# A lab notebook on a nanobody against PilZ

## The sequences and the site

The target is a type IV pilus assembly PilZ protein from Pseudobacteroides, and the binder is a nanobody.

Target sequence: MTDNKKYPSCNVIGNGKLEILSSGKTIPFKLLSMSAAGVLVHMEEDLDTSLQVLIHIVLKSGFFDVRINAEGVTGISSKLDSGFQCEIAFTNLSEDDQNEINELMISSCDLSYV

Starting binder sequence: QVKLEESGGGLVQAGGSLRLSCAASGRTFSIYEHGWFRQTPGKERELVAAIDRRGRSTHYADSVKGRFTISRDNAKSTVYLQMNSLKPEDTAVYYCAAAFINSDYLYWGPGTQVTVSS

Modelled complex:
């Protein structure tokens, strides 16, 4: 679907939660990086691939939090020394939301495009 | 980097009004959140008002709510602070500040003096 290599991406400071649509289970996460294609998150529990989720993201900013809500699908999960790193690809993200995320990532740091 | 320069300060009678401007240059203006801070001698700078990148969210210190209005004009790369119903306790040096997402660092202007006489 979305090609992460064509969007600006940045390591970010933020957190959030996801809700697994099939079960209603919610899981908190720490945000590791973001692009218009999706997020990389840190979680305390593993997550199956290909789950449909609702994602609620809060990015830390200077004076204000930036809140992003999106639908997504889980991808590859990797075990870390503590917890798990999970990819979540955004689905059904509007062009306006994509442009907003791109602008935020370009402004946040010296970017690598992924 | 962003460079900030305040203007519009001066001497005004209590109950009067002033409009401060903060001109920004350098990086694209629309990527920054902005704040106005003020400082009196011997005290820490205090946040007076803040505005997000698009002007949709604002914040005000309790001491200025209803009297001060922060705004921005992204086309002119300028942030404003409209100060109405000024009181002697509003006397301070006013600083424009800028921040962007994921940054602990604030960019500061040199400040402009506001003096409210009784």
């Amino acid at each position: 679907m979305t090609d992460n290599k064509k969007y600006p991406s940045c390591n970010v400071i933020g957190n959030g939660k996801l809700e697994i649509l099939s079960s209603g289970k919610t899981i908190p996460f720490k945000l590791l990086s973001m692009s218009a294609a999706g997020v990389l998150v840190h979680m305390e529990e593993d997550l199956d691939t290909s789950l449909q989720v609702l994602i609620h993201i809060v990015l830390k900013s200077g004076f204000f939090d930036v809140r992003i809500n999106a639908e997504g699908v889980t991808g590859i999960s990797s075990k870390l020394d503590s917890g798990f790193q999970c990819e979540i690809a955004f689905t059904n993200l509007s062009e306006d939301d994509q442009n907003e995320i791109n602008e935020l990532m370009i402004s946040s740091c010296d970017l690598s495009y992924v | 980097q962003v460079k900030l320069e305040e203007s519009g300060g001066g001497l005004v009678q209590a109950g009067g009004s002033l409009r401060l401007s903060c001109a920004a240059s350098g990086r694209t203006f629309s990527i920054y959140e902005h704040g106005w801070f003020r400082q009196t001698p011997g005290k820490e700078r205090e946040l007076v008002a803040a505005i997000d990148r698009r002007g949709r969210s604002t914040h005000y210190a309790d001491s200025v709510k209803g009297r001060f209005t922060i705004s921005r004009d992204n086309a002119k790369s300028t942030v404003y602070l409209q100060m109405n119903s000024l009181k002697p306790e509003d006397t301070a040096v006013y600083y424009c500040a800028a921040a962007f997402i994921n940054s602990d660092y604030l960019y500061w202007g040199p400040g402009t003096q506001v003096t409210v006489s009784s």

Residues are numbered sequentially along each chain as shown. Both the complexes and the outcomes below were computed: they are predicted changes in binding, and nothing was measured.

The site on the target combined a greasy loop, S61 to F64, with strand residues L59 and V66 and a helix carrying the acidic residues D97, E100 and E103 alongside L104. In the starting design, the binder's E33 hydrogen-bonded to target S61 and to the backbone of G62, F63 and F64. Binder residues A99 and L106 rested against target F63, while binder R53 and R54 formed salt bridges with the helix. Every variant was built on the current lead, meaning the best design so far.

## CDR1 and CDR3 around the F63 loop

The first variant paired F29R with E33Q, both in CDR1. F29 had no steady contact with the target, whereas E33 made the hydrogen bonds described above and lay against F63 and F64. One would expect this variant to bind the target more tightly than the starting design. In the model, R29 made a hydrogen bond through its own backbone to target S107, and the Q33 side chain still bonded to the backbone of F63 and F64. A plausible inference is that a neutral polar side chain suits this aromatic patch better than a charged one. Both swaps were carried forward.

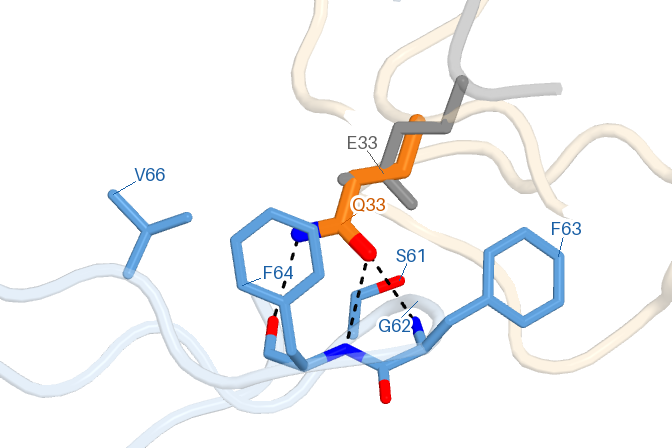
Close-up of E33Q, with the old side chain in gray, the new one in orange and target residues S61, G62, F63, F64 and V66 in blue. Here and below, any dashes link polar atoms that lie close in one sampled model; the description keeps to bonds found in a majority of the models.

The next variant carried A99R and L106T in CDR3, where both original side chains sat against target F63. With this pair, binding was predicted to weaken sharply, and the current lead stayed. The model settled on no reliable pose, so there are no new contacts to read. Perhaps trading two greasy side chains for polar ones cost contact with F63.

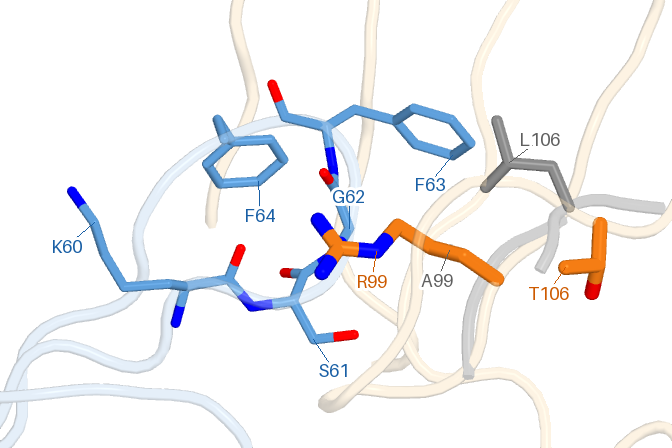
Close-up of A99R and L106T, laid onto the earlier design's pose, with target residues K60, S61, G62, F63 and F64.

Y32F in CDR1 was then combined with A99R. Y32 had rested on target S61 and L104, and A99 on F63. For binding to the target, the pair was predicted to be harmful, and neither swap was kept. Yet F32 reached L59, S61, V66 and L104, R99 lay along G62 and F63, and binder R56 gained a salt bridge with target E100. These contacts do not explain the loss.

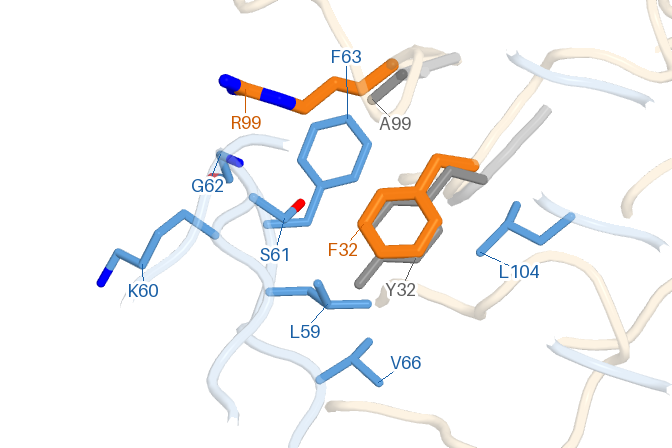
Close-up of Y32F and A99R, with target residues L59, K60, S61, G62, F63, V66 and L104.

Another variant joined H34Q, T58K and A99R. H34 only grazed target F63, T58 only grazed F64, and A99 sat against F63. Entry — H34Q, T58K and A99R, binder against the target: a predicted regression from the current lead, which stayed in place. Q34 and K58 touched as little as before, while R99 spread over S61, G62 and F63. Binder R54 lost its salt bridges with target E100 and E103, though R56 gained one with E100. The lost charge pairing may have contributed.

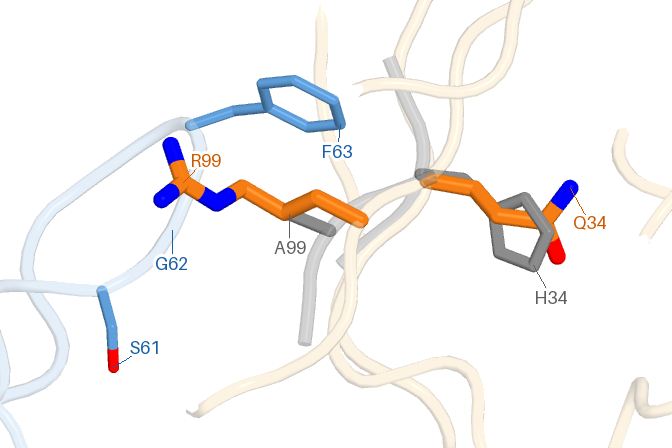
Close-up of A99R and H34Q, with target residues S61, G62 and F63.

## The F63 and F64 patch

This variant held R29K, Q33H and T58V. R29 contributed its backbone hydrogen bond to target S107, Q33 bonded to the backbone of F63 and F64, and T58 skimmed F64. When the three swaps were modeled, the complex with the target was strongly destabilized, and none was kept. No dependable pose emerged, so the contacts cannot say which swap mattered.

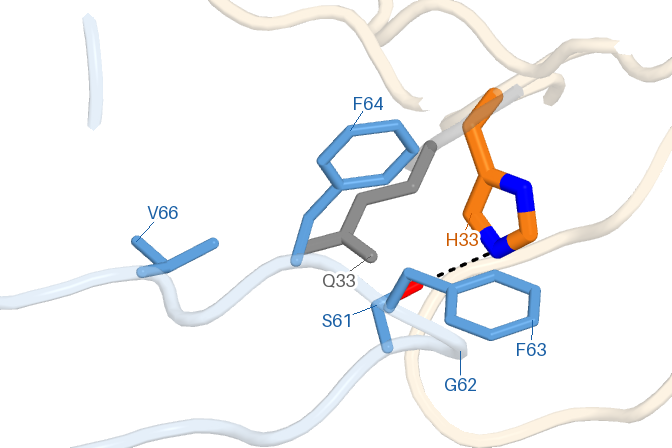
Close-up of Q33H, with target residues S61, G62, F63, F64 and V66.

S30L, Q33T and S103Q came next. S30 had hydrogen-bonded to the backbone of target S107, Q33 held the F63 and F64 backbone, and S103 brushed I13 and S61. One would expect this variant to bind the target much more weakly than the current lead, which remained. T33 bonded to S61 and still lay against F63 and F64, but it lost the backbone bonds. L30 and Q103 made only passing contact. The shorter side chain at position 33 may have been part of the problem.

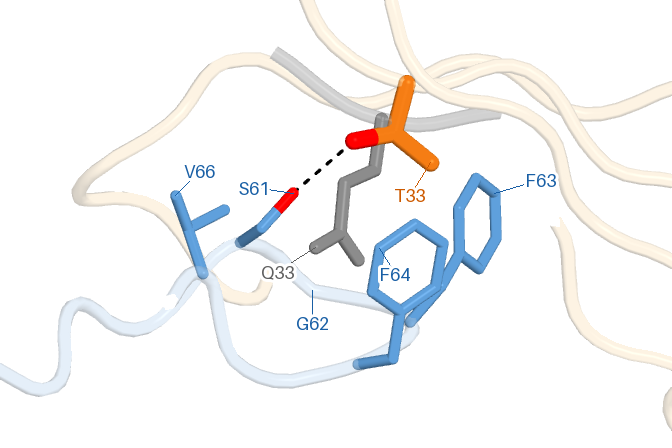
Close-up of Q33T, with target residues S61, G62, F63, F64 and V66.

Position 33 changed again in a variant with Q33L, D52E and S103D. Q33 had the same backbone bonds as before, while D52 grazed target F64 and S103 grazed I13 and S61. With these swaps, predicted binding held about steady, and the current lead was left unchanged. L33 rested against F63 and F64 without any hydrogen bond, and E52 and D103 touched little. Greasy contact may have made up for the lost polar one.

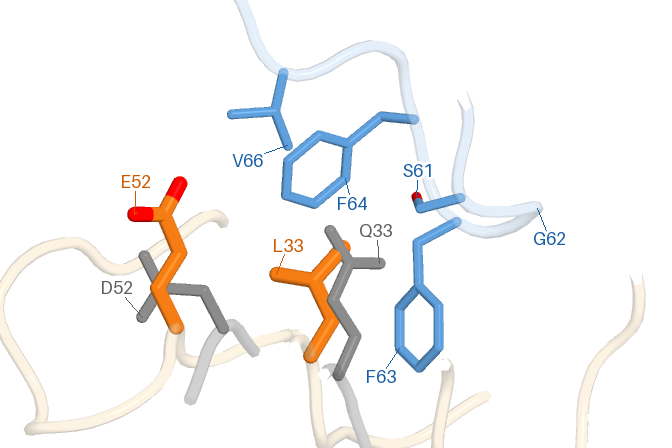
Close-up of Q33L and D52E, with target residues S61, G62, F63, F64 and V66.

T58I was then paired with A97G. T58 skimmed target F64, and A97 sat against F63. For binding to the target, the pair was predicted to be roughly inconsequential, and it was not carried forward. I58 had no steady contact and G97 only brushed F63, while binder I101 picked up contact with target M105. That gain may have offset the thinner contact at F63.

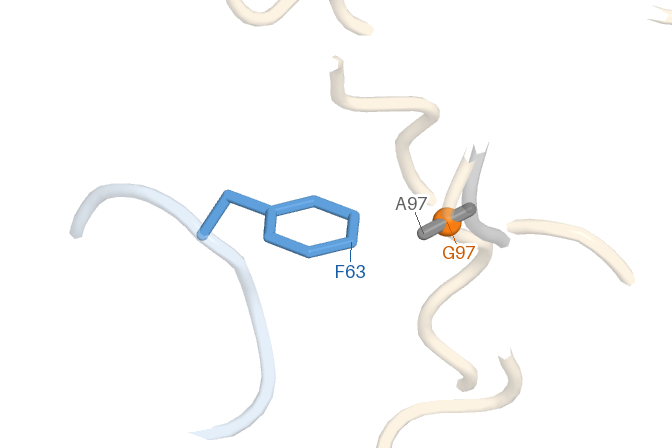
Close-up of A97G, with target residue F63.

## The helix with E100 and L104

R53W in CDR2 was joined to N102H in CDR3. R53 had formed a salt bridge with target E103, and N102 lay against C10. Entry — R53W and N102H, binder against the target: a predicted improvement on the current lead, so both swaps were carried forward. W53 settled against L59 and L104, and its side chain hydrogen-bonded to the backbone of E100. H102 moved onto S108. Binder R54 lost its salt bridges, but R56 gained them with target D97 and E100. The broad aromatic side chain probably suited the greasy residues here, though H102 could share the credit.

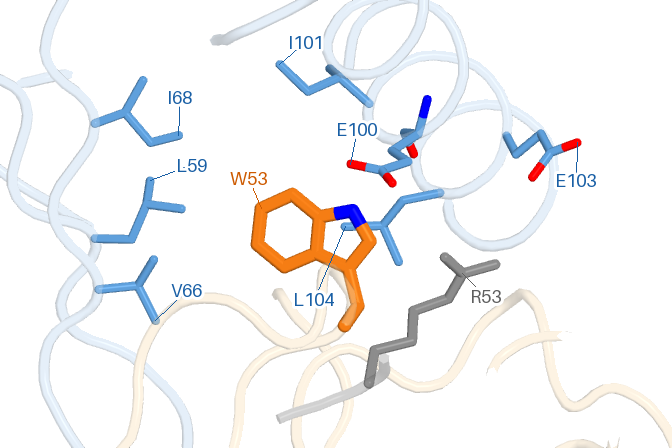
Close-up of R53W, with target residues L59, V66, I68, E100, I101, E103 and L104.

W53F and R54Y followed. W53 had the contacts just described, and R54 lay along target E100. When this pair was modeled, the complex with the target was destabilized, and the current lead kept W53 and R54. F53 touched E100 and L104 but lost L59 and the hydrogen bond, as phenylalanine has no polar group in its side chain. Y54 still met E100, now without a positive charge.

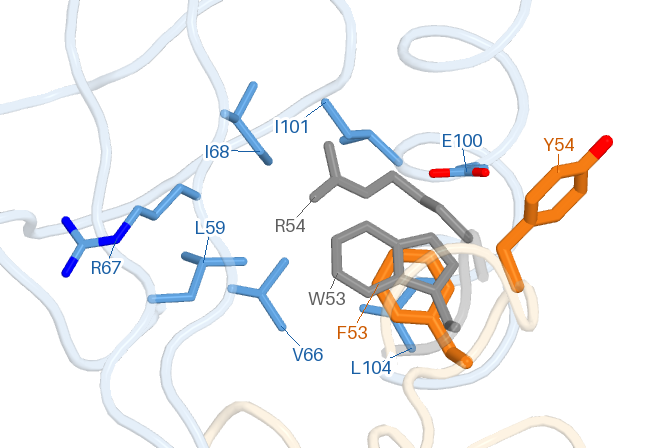
Close-up of W53F and R54Y, with target residues L59, V66, R67, I68, E100, I101 and L104.

The next variant combined Y32H with S57N. Y32 now spanned target L59, S61, G62, V66 and L104, and S57 rested on F64. One would expect this variant to bind the target far more weakly than the current lead, which stayed. H32 kept only a hydrogen bond to the backbone of S61, while N57 still lay on F64. Binder W53 also lost its bond to the E100 backbone. The smaller, more polar ring at position 32 probably gave up useful greasy contact.

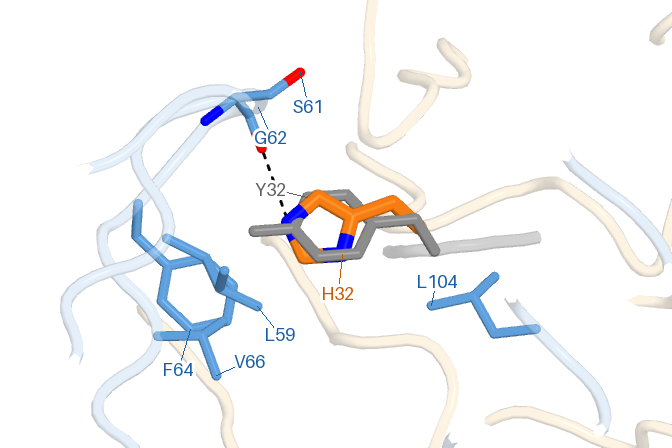
Close-up of Y32H, with target residues L59, S61, G62, F64, V66 and L104.

## The S61 to F64 loop again

Q33E and H34F were tried together. Q33 bonded to the backbone of target F63 and F64, and H34 grazed F63. With this pair, binding was predicted to weaken severely, and neither swap was kept. The model gave no trustworthy pose. The returning negative charge at position 33 is a possible cause, but H34F could equally be involved.

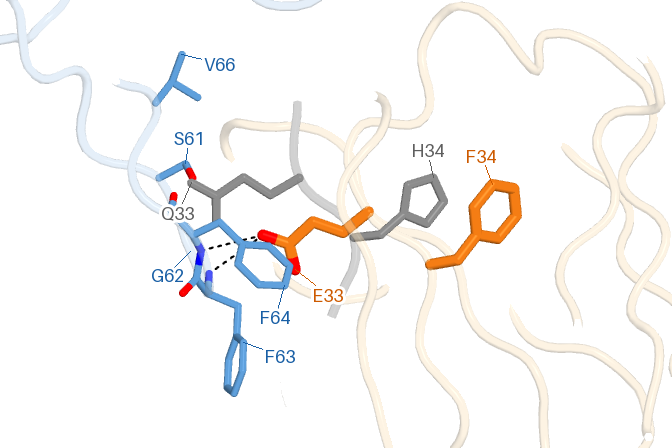
Close-up of Q33E and H34F, with target residues S61, G62, F63, F64 and V66.

R29F and A99L came as another pair. R29 now only skimmed target L104 and S107, and A99 sat against F63. For binding to the target, this pair was predicted to be very harmful, and the current lead did not change. Again no reliable pose was found, so the contacts leave the cause open.

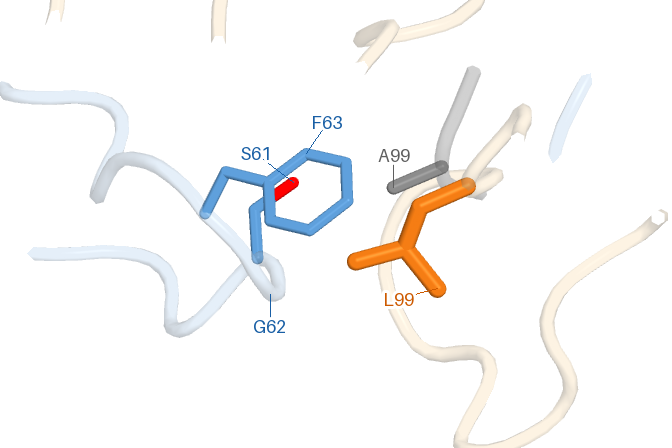
Close-up of A99L, with target residues S61, G62 and F63.

Q33N was combined with A97V. Q33 held the F63 and F64 backbone, and A97 lay against F63. Entry — Q33N and A97V, binder against the target: a large predicted regression from the current lead, which was retained. N33 and V97 still met the phenylalanines, but the backbone bonds were gone, and binder S57 and H59 lost contact with target F64. Asparagine is shorter than glutamine, which may explain the missing bonds.

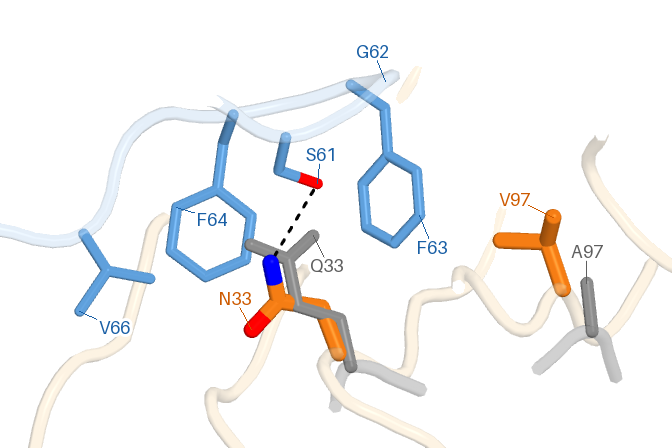
Close-up of Q33N and A97V, with target residues S61, G62, F63, F64 and V66.

## The acidic helix and the loops around it

The next variant held R29K, R56K and T58K. R29 skimmed target L104 and S107, R56 formed salt bridges with D97 and E100, and T58 grazed F64. When the three swaps were modeled, the complex with the target was stabilized, and all three were carried forward. K29 formed a salt bridge with E103, K56 kept both of its predecessor's, and K58 still barely met F64. Binder H102 also bonded to the backbone of target N11. The new charge pair at E103 is a reasonable, though unisolated, explanation.

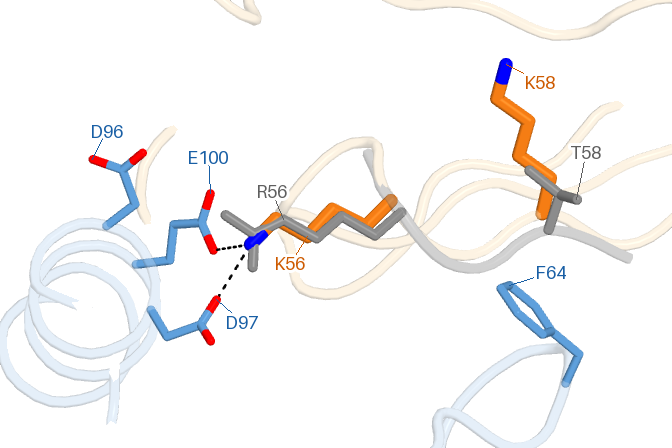
Close-up of R56K and T58K, with target residues F64, D96, D97 and E100.

I51P, R54F and A99P were then introduced together. I51 brushed target F64, R54 lay along E100, and A99 rested on F63. One would expect this variant to bind the target far more weakly than the current lead, which was kept. No dependable pose was obtained. Proline restricts the backbone, so two of them may have disturbed the loops, but this remains a guess.

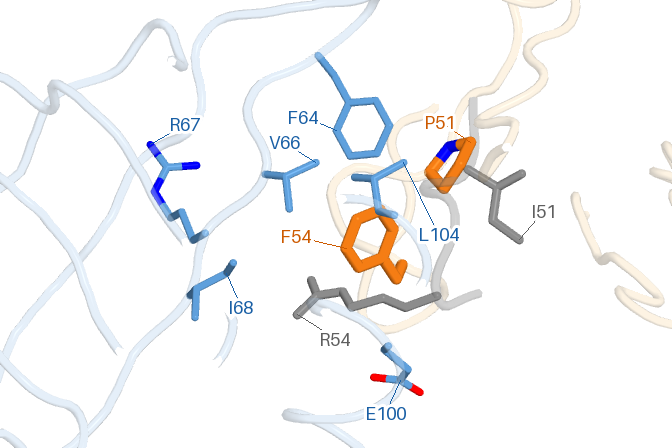
Close-up of R54F and I51P, laid onto the earlier design's pose, with target residues F64, V66, R67, I68, E100 and L104.

A97D and A98L changed neighboring CDR3 residues. A97 sat against target F63, and A98 only grazed it. With this pair, binding was predicted to weaken, and the current lead stayed. D97 of the binder still lay on F63, and L98 still grazed it, but the salt bridge from K29 to E103 and the contact between binder L106 and F63 were lost. A charge placed against an aromatic ring may be unfavorable here.

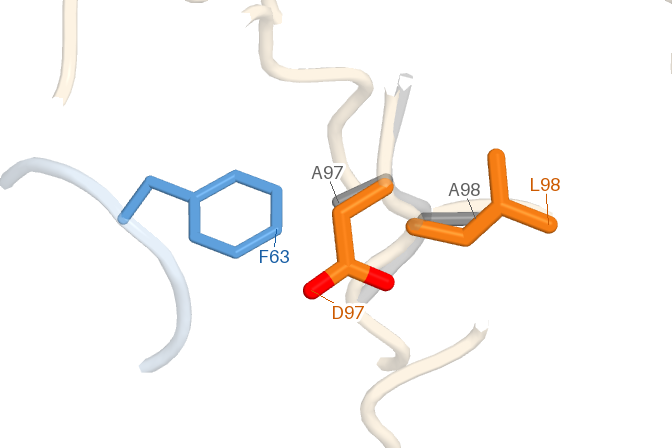
Close-up of A97D and A98L, with target residue F63.

W53Y was paired with A99L. W53 lay against target L59, E100, I101 and L104 and hydrogen-bonded to the E100 backbone, while A99 sat on F63. For binding to the target, the pair was predicted to be harmful, and neither swap was kept. Y53 retained only E100 and L104, L99 reached G62 and F63, and K29 lost its salt bridge with E103. The smaller aromatic side chain probably covered less of the greasy surface.

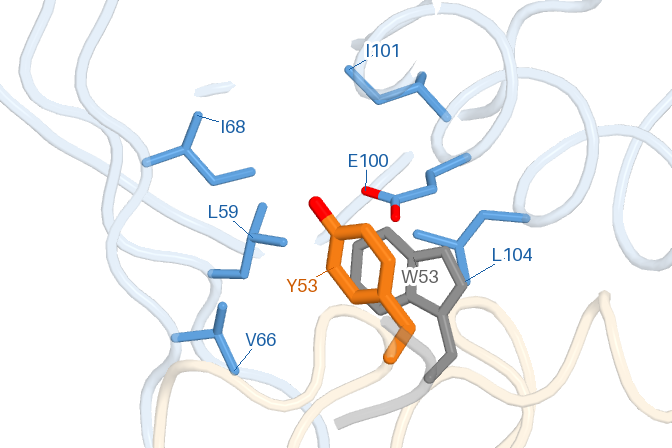
Close-up of W53Y, with target residues L59, V66, I68, E100, I101 and L104.

The last variant combined K29Y with Y32S. K29 held its salt bridge with target E103, and Y32 rested against L59, S61, G62 and L104. Entry — K29Y and Y32S, binder against the target: a large predicted regression from the current lead. Y29 met S107 but had no charge to offer E103, and S32 hardly reached L104. Losing both the charge pair and the large ring fits the result.

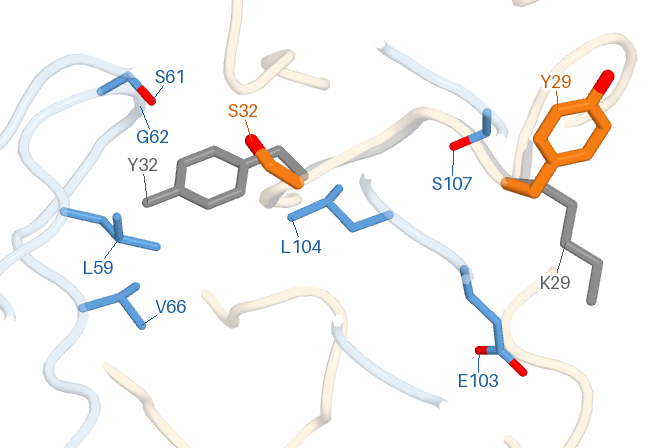
Close-up of Y32S and K29Y, with target residues L59, S61, G62, V66, E103, L104 and S107.

The best design overall was therefore the lead that carried K29, Q33, W53, K56, K58 and H102, predicted to bind far better than the starting design.

Final binder sequence: QVKLEESGGGLVQAGGSLRLSCAASGRTKSIYQHGWFRQTPGKERELVAAIDWRGKSKHYADSVKGRFTISRDNAKSTVYLQMNSLKPEDTAVYYCAAAFIHSDYLYWGPGTQVTVSS

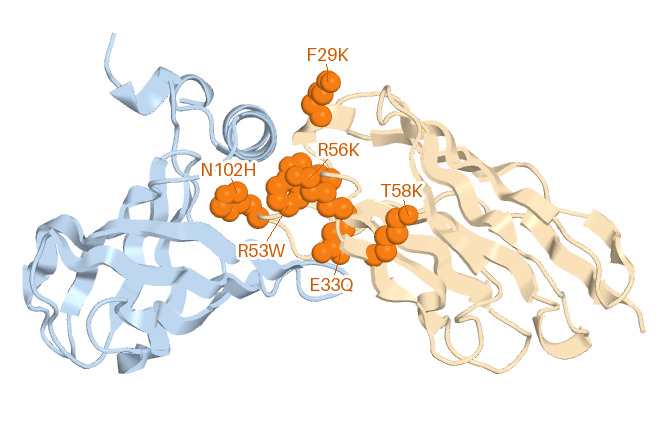
The whole final complex, with the target in pale blue, the binder in pale orange and the side chains that differ from the start as orange spheres.

## What this target wants from a binder

Every variant carried more than one swap, so these lessons describe what the predictions favor, not the proven effect of any single residue.

At binder position 33, facing target F63 and F64, they favor a neutral side chain long enough to reach the loop. Glutamine served best. Leucine appeared in a variant that held steady, while glutamate, histidine, threonine and asparagine each appeared in one that fell far behind.

Around the same loop, small residues are favored at 97 and 99. Glycine at 97 came with little change, but valine and aspartate accompanied losses, as did arginine, leucine and proline at 99. L106 is best left greasy, on the evidence of one paired swap.

Facing L59 and L104, the predictions favor tyrosine at 32 and tryptophan at 53. Phenylalanine, histidine and serine at 32 all came with losses, as did phenylalanine and tyrosine at 53.

The acidic helix favors positive charge: lysine at 29 toward E103, lysine or arginine at 56 toward D97 and E100, and arginine at 54 beside E100. Aromatic replacements at 29 and 54 appeared only in losing variants. Histidine at 102 meets N11 in the final design, but it arrived alongside W53, so its own share is unknown. Position 58 touches little, and its swaps teach little.

The things to avoid are a negative charge against the phenylalanines, bulk at 99, and the loss of the broad aromatic side chains or of the positive charges facing the helix.